# Changing a minibinder against a ferredoxin subunit

Our target is the non-heme iron oxygenase ferredoxin subunit from Mesorhizobium sp. YM1C-6-2.

Target sequence: MAEENTAGAAPEWVLAAGAHALASEDAMRFTHGGKCIAVYNLSGSFYATSGICTHEHAFMSEGYIDGETVECPLHQGLFNIRTGAALSPPVTKNLQTFKTKVENGQVYVLVE

Starting binder: LLPFHIEMAYYRPEINMLKRAGDKEMLAIYRSEYRPLVAEYRRERLREAVAEAKATGQSVLAVLIQ

Backbone model:
Amino acid sequence: MAEENTAGAAPEWVLAAGAHALASEDAMRFTHGGKCIAVYNLSGSFYATSGICTHEHAFMSEGYIDGETVECPLHQGLFNIRTGAALSPPVTKNLQTFKTKVENGQVYVLVE
Amino acid sequence: LLPFHIEMAYYRPEINMLKRAGDKEMLAIYRSEYRPLVAEYRRERLREAVAEAKATGQSVLAVLIQ
Repeated sequence: MAEENTAGAAPEWVLAAGAHALASEDAMRFTHGGKCIAVYNLSGSFYATSGICTHEHAFMSEGYIDGETVECPLHQGLFNIRTGAALSPPVTKNLQTFKTKVENGQVYVLVE
Repeated sequence: LLPFHIEMAYYRPEINMLKRAGDKEMLAIYRSEYRPLVAEYRRERLREAVAEAKATGQSVLAVLIQ
């Protein structure tokens, strides 16, 4: 018996934005398959995390970016953008991260 | 802590708008004002959390993560 459960979607590369459409030290909100994702541009290096703060419902794309950290806009919890690591209260749980790539001037996010 | 939240909420969208406009001079000014504001907020939040922890018997961390 080899019946496979299809409850989850296979990972896929999803076009998020043109690489030049997102300013350095800025972020954008990107939604795919009901998932809210934040995409960040740090001096031409692109990263992606879950778009919802792990403490309270707030959009990480609206947060303040300083260096490699982003500050949640609601209660100023800090995360490392590259790793998703929670760095300060009130946040304690890490953001999920997603792989990114740039091809032909377009930013893609690997959505699972 | 409400006055801090009001003021921080003013700065963040302005900073984002200045990034998108490429206005580097005003962006630097706004960041220079925002960073100390957040630092002062964090100090006040900690002071209040210590007082609450003493009053309730919770750890300071337990108060801060609420």

Every structure and binding outcome here comes from computational prediction rather than measurement.

## R35Y

We begin on the binder's second helix, where R35 hydrogen-bonds to target Y64 and forms a salt bridge with target D66. For the R35Y variant, we'd expect weaker binding than for the starting design, which remains our parent sequence. No reliable pose emerges. Tyrosine gives up the charge, and its rigid ring may fit poorly here.

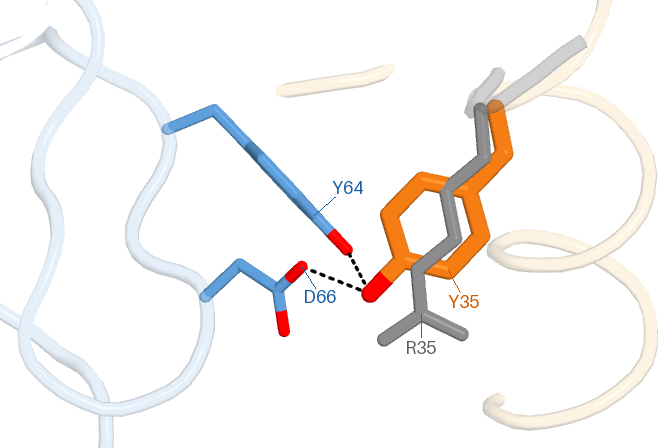
R35Y beside target Y64 and D66, with the old side chain in gray, the new one in orange and target residues in blue. Only one of the repeated predictions is pictured each time, with dashes for its possible hydrogen bonds; the discussion ignores those that don't recur across predictions.

## R31K and R35I

Now we pair R35I with R31K. Binder R31, also on helix 2, forms a salt bridge with target E25 and rests against Y64. This variant's predicted binding is stronger than the parent's, so both changes carry forward.

K31 keeps the arginine's contacts, while I35 only grazes Y64, and binder I65 loses its backbone hydrogen bond to target H55. The salt bridge from position 35 seems dispensable, but the contacts don't explain the gain, and we can't credit either change alone.

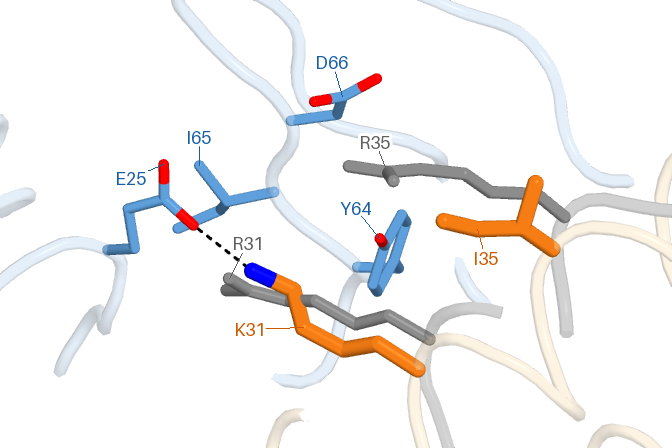
R31K and R35I with target E25, Y64, I65 and D66.

## K19S

On helix 1, binder K19 lies against target E25 and hydrogen-bonds to its backbone. We make K19S, and predicted affinity falls sharply. Serine only brushes target S24 and E25, and binder K31 loses its salt bridge to E25, although the bond from binder I65 to H55 returns. Serine is probably too short to hold this acidic patch.

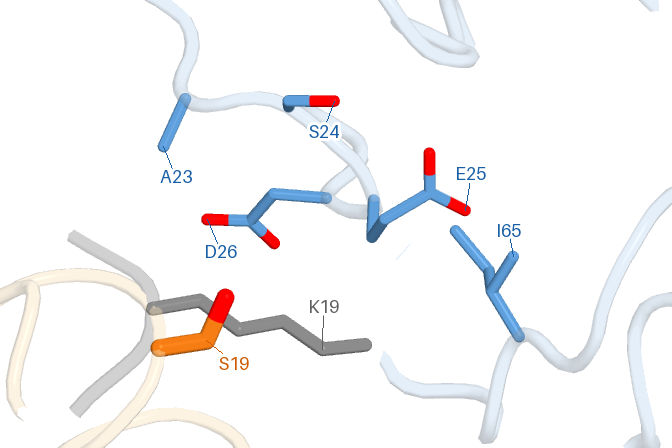
K19S beside target residues A23 through D26 and I65.

## H5A and K31L

Binder H5, on helix 1, lightly touches target L74 and Q76, while K31 engages E25 and Y64. With H5A and K31L, the modelled interaction loses much of its strength. A5 makes no lasting contact, and L31 keeps Y64 but cannot form the salt bridge. Binder I15 also stops packing against Y64, as does binder Y34 against target E71. The lost charge is a plausible cause, though H5A may contribute.

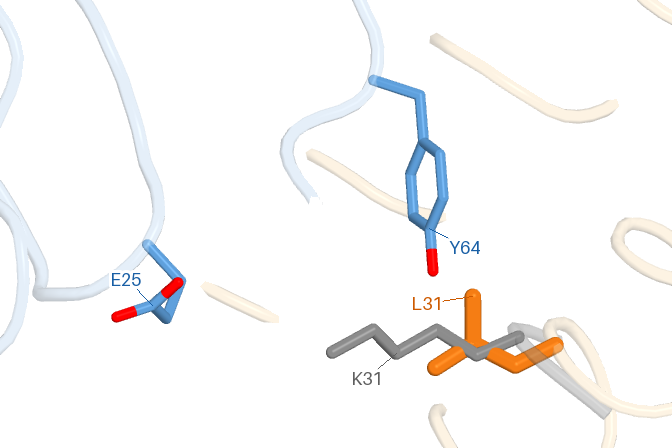
K31L with target E25 and Y64.

## I35E

Back at binder I35, which only grazes target Y64, we try I35E. We'd expect binding on par with the parent sequence, which we keep. Glutamate packs against Y64 and hydrogen-bonds to it, and binder I65 regains its bond to H55. But the new negative charge sits near target D66, so repulsion may cancel those gains.

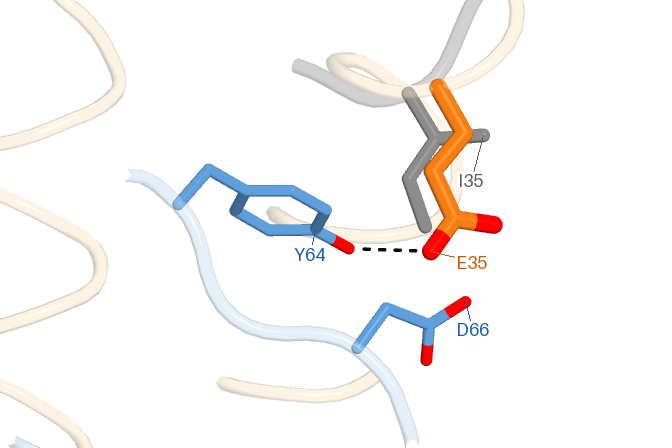
I35E with target Y64 and D66.

## M8L and V38T

Binder M8, on helix 1, rests against target Q76, and V38, on helix 2, skims E71 and Q76. We combine M8L and V38T, and predicted binding is far weaker than the parent's. The model finds no dependable pose. Branched leucine may fit less well than flexible methionine, or threonine's hydroxyl may be unwelcome; this pair can't tell us which.

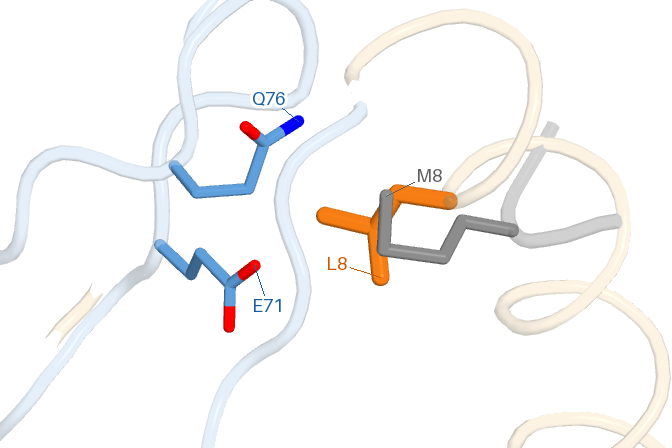
M8L near target E71 and Q76.

## L64V

Over on helix 3, binder L64 packs against target P89. With L64V, computed affinity falls. Valine still touches P89, so the contact alone doesn't explain the drop. Perhaps the shorter side chain covers the proline less well, or its branching suits the helix less.

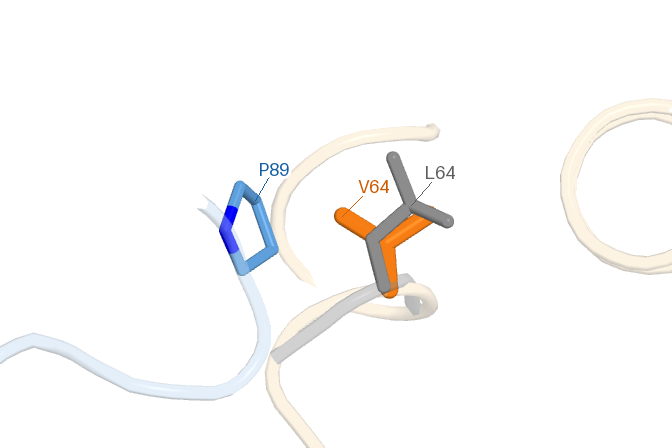
L64V beside target P89.

## I35F

Next, I35F replaces the binder isoleucine that skims target Y64. The predicted interaction is far weaker than the parent's, and no trustworthy pose appears. Tyrosine also fared poorly here, whereas arginine, isoleucine and glutamate all permit a pose, suggesting that this spot cannot accommodate an aromatic ring.

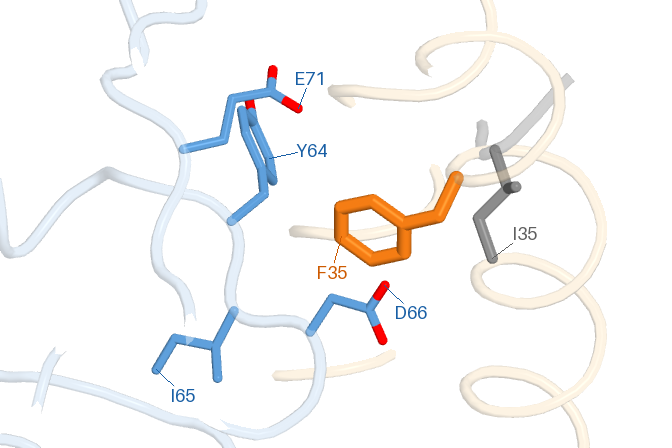
I35F among target Y64, I65, D66 and E71.

## I65N

Near the end of helix 3, binder I65 packs against target P89 and T92. For I65N, we'd expect stronger binding, and this variant becomes the parent sequence. Asparagine retains only the T92 contact, so the contacts don't account for the improvement. A polar side chain may simply be more comfortable so near the chain's end.

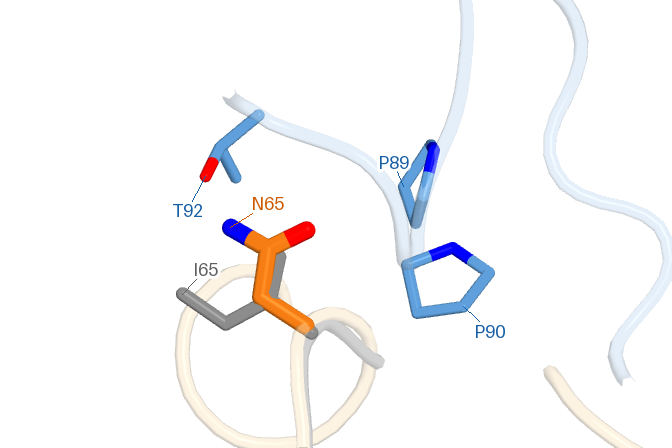
I65N with target P89, P90 and T92.

## K31W and L64K

Binder K31 contacts target E25 and Y64, and binder L64 sits against P89. We introduce K31W and L64K together, and binding is predicted to be much weaker, with no reliable pose. One change swaps a salt-bridging charge for a bulky ring, and the other puts a charge by a nonpolar proline. Either could be responsible.

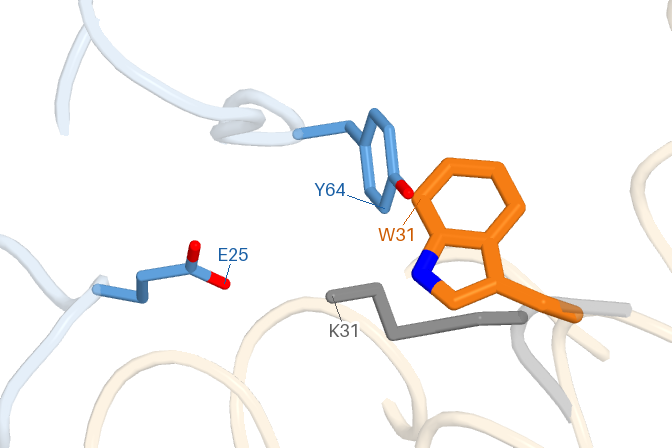
K31W, laid onto the earlier design's pose, with target E25 and Y64.

## K19M

We return to binder K19, which packs against target E25 and bonds to its backbone. With K19M, predicted affinity drops steeply, and the model cannot settle on a pose. Methionine offers similar length without the amino group. Taken with serine, this suggests that the site needs a positive hydrogen-bond donor as well as reach.

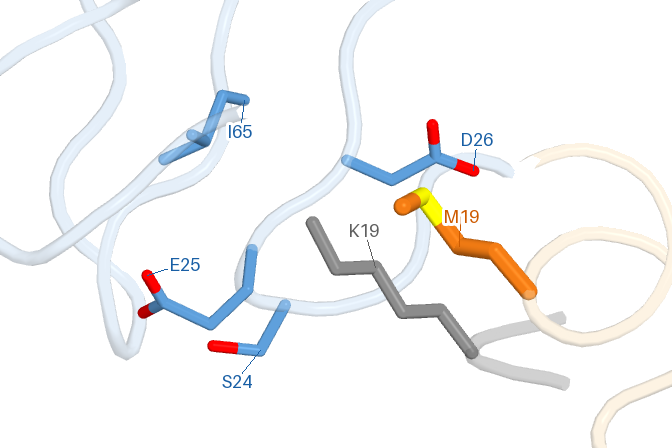
K19M with target S24, E25, D26 and I65.

## M8Y

Here M8Y is the only change, at the binder methionine lying against target Q76. The modelled interaction loses considerable strength, and no convincing pose results. A broad ring may crowd a space that suits a slender, flexible chain. That would fit the earlier leucine variant too, although it also carried V38T.

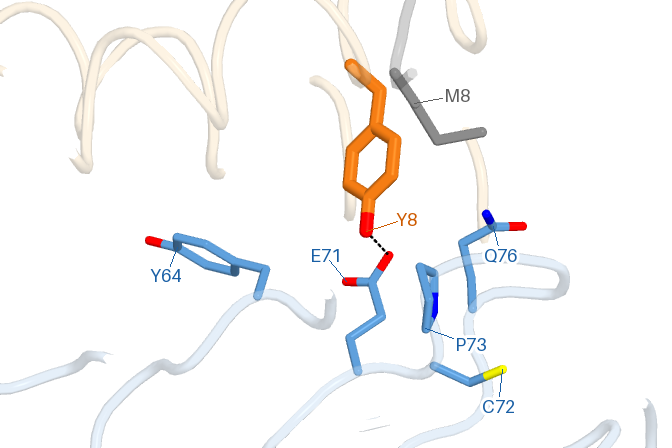
M8Y among target Y64, E71, C72, P73 and Q76.

## R12K and R20W

On helix 1, binder R12 packs against target Y64 and P73 and hydrogen-bonds to the P73 backbone, while R20 rests on D26 and forms a salt bridge with it. For R12K with R20W, we'd expect far weaker binding. No dependable pose emerges. Lysine lacks arginine's flat guanidinium group, and tryptophan lacks its charge, but we can't separate the effects.

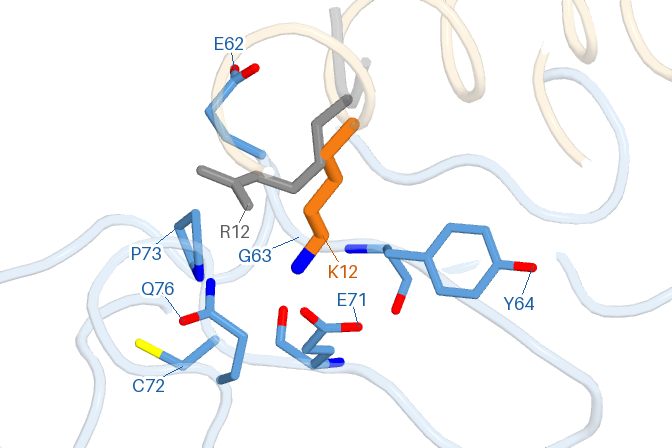
R12K, laid onto the earlier design's pose, near target Y64, E71, P73 and Q76.

## V38R

Binder V38 makes only glancing contact with target E71 and Q76. We try V38R, and its predicted binding is far weaker than the parent's. Yet arginine packs against Y64 and forms salt bridges with D66 and E71. Binder R12 also gains a salt bridge to E71, and binder Y41 a hydrogen bond to Q76. These contacts don't explain the loss, though crowding is possible. Extra salt bridges do not guarantee a better design.

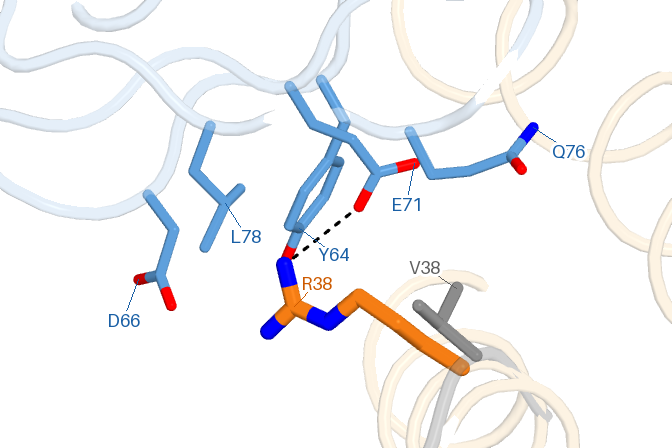
V38R with target Y64, D66, E71, Q76 and L78.

## K31M

Now K31M alone replaces the binder lysine that pairs with target E25 and leans on Y64. Predicted affinity falls a long way, and we get no reliable pose. Methionine could supply similar packing, so the missing charge is the likely problem. That agrees with the leucine and tryptophan variants, and with arginine being tolerated.

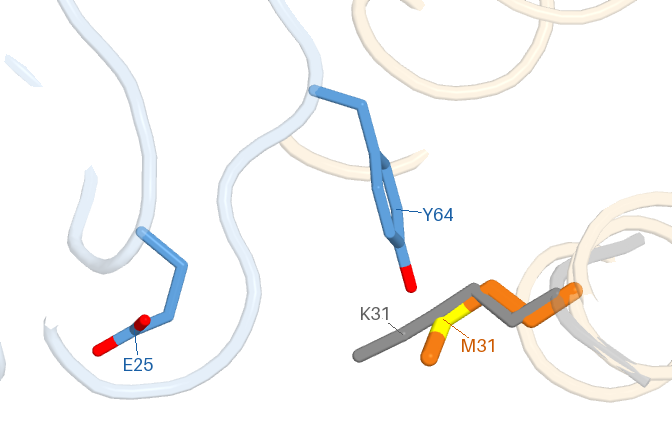
K31M beside target E25 and Y64.

## N16K

On helix 1, binder N16 only brushes target D26, E62 and G63. With N16K, the predicted interaction gains strength, and we have a new parent sequence.

Lysine forms a salt bridge with D26 and hydrogen-bonds to the backbones of target A27 and S61. Binder K19 adds a bond to the backbone of target I65, and binder K31 switches its salt bridge from E25 to D66. Lysine's length and charge probably let it reach partners that asparagine could not.

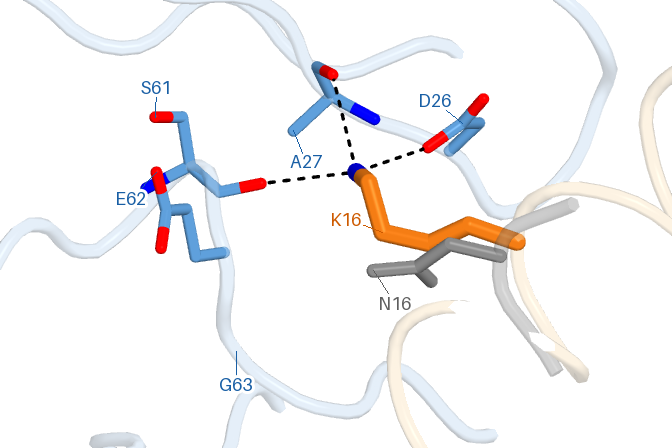
N16K with target D26, A27, S61, E62 and G63.

## R20P

Binder R20 forms a salt bridge with target D26. For R20P, we'd expect much weaker binding than the parent's, and the model offers no credible pose. Proline removes the charge, as tryptophan did, and it may also distort helix 1.

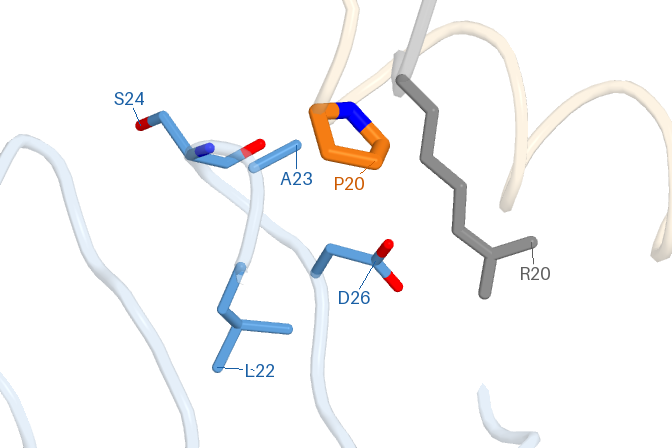
R20P, laid onto the earlier design's pose, near target L22, A23, S24 and D26.

## What this target wants

The best design carries N16K, R31K, R35I and I65N. It is predicted to bind far more strongly than the start, with a confidently modelled interface.

Final binder: LLPFHIEMAYYRPEIKMLKRAGDKEMLAIYKSEYIPLVAEYRRERLREAVAEAKATGQSVLAVLNQ

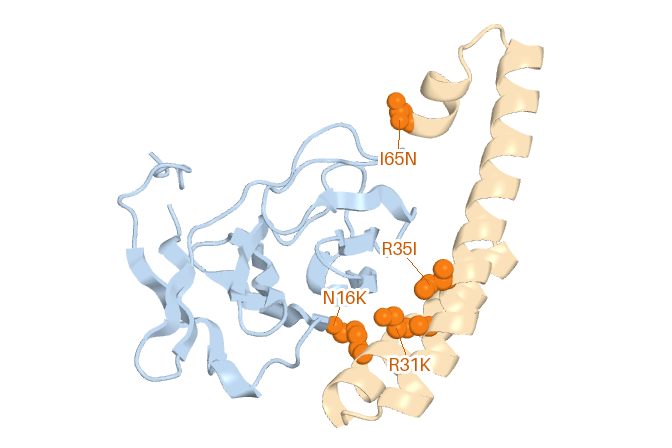
The final complex, with the target in pale blue, the binder in pale orange and side chains that differ from the start as orange spheres.

The predictions favor long, positive side chains facing the target's acidic E25, D26 and D66: lysine at binder positions 16, 19 and 31, and arginine at 20. Binder R12, I15, K31 and Y34 gather around target Y64, while Y34 and R42 engage E71, and M8 and Y41 rest against Q76. Of these, I15, Y34, Y41 and R42 are never varied, and R12 changes only in a pair, so their needs are less certain. On helix 3, the models prefer leucine at 64 against target P89 and asparagine at 65 beside T92.

They disfavor neutral replacements at binder positions 19 and 31, aromatic rings at 8 and 35, proline at 20 and arginine at 38. Positive charge appears to help only where it also fits.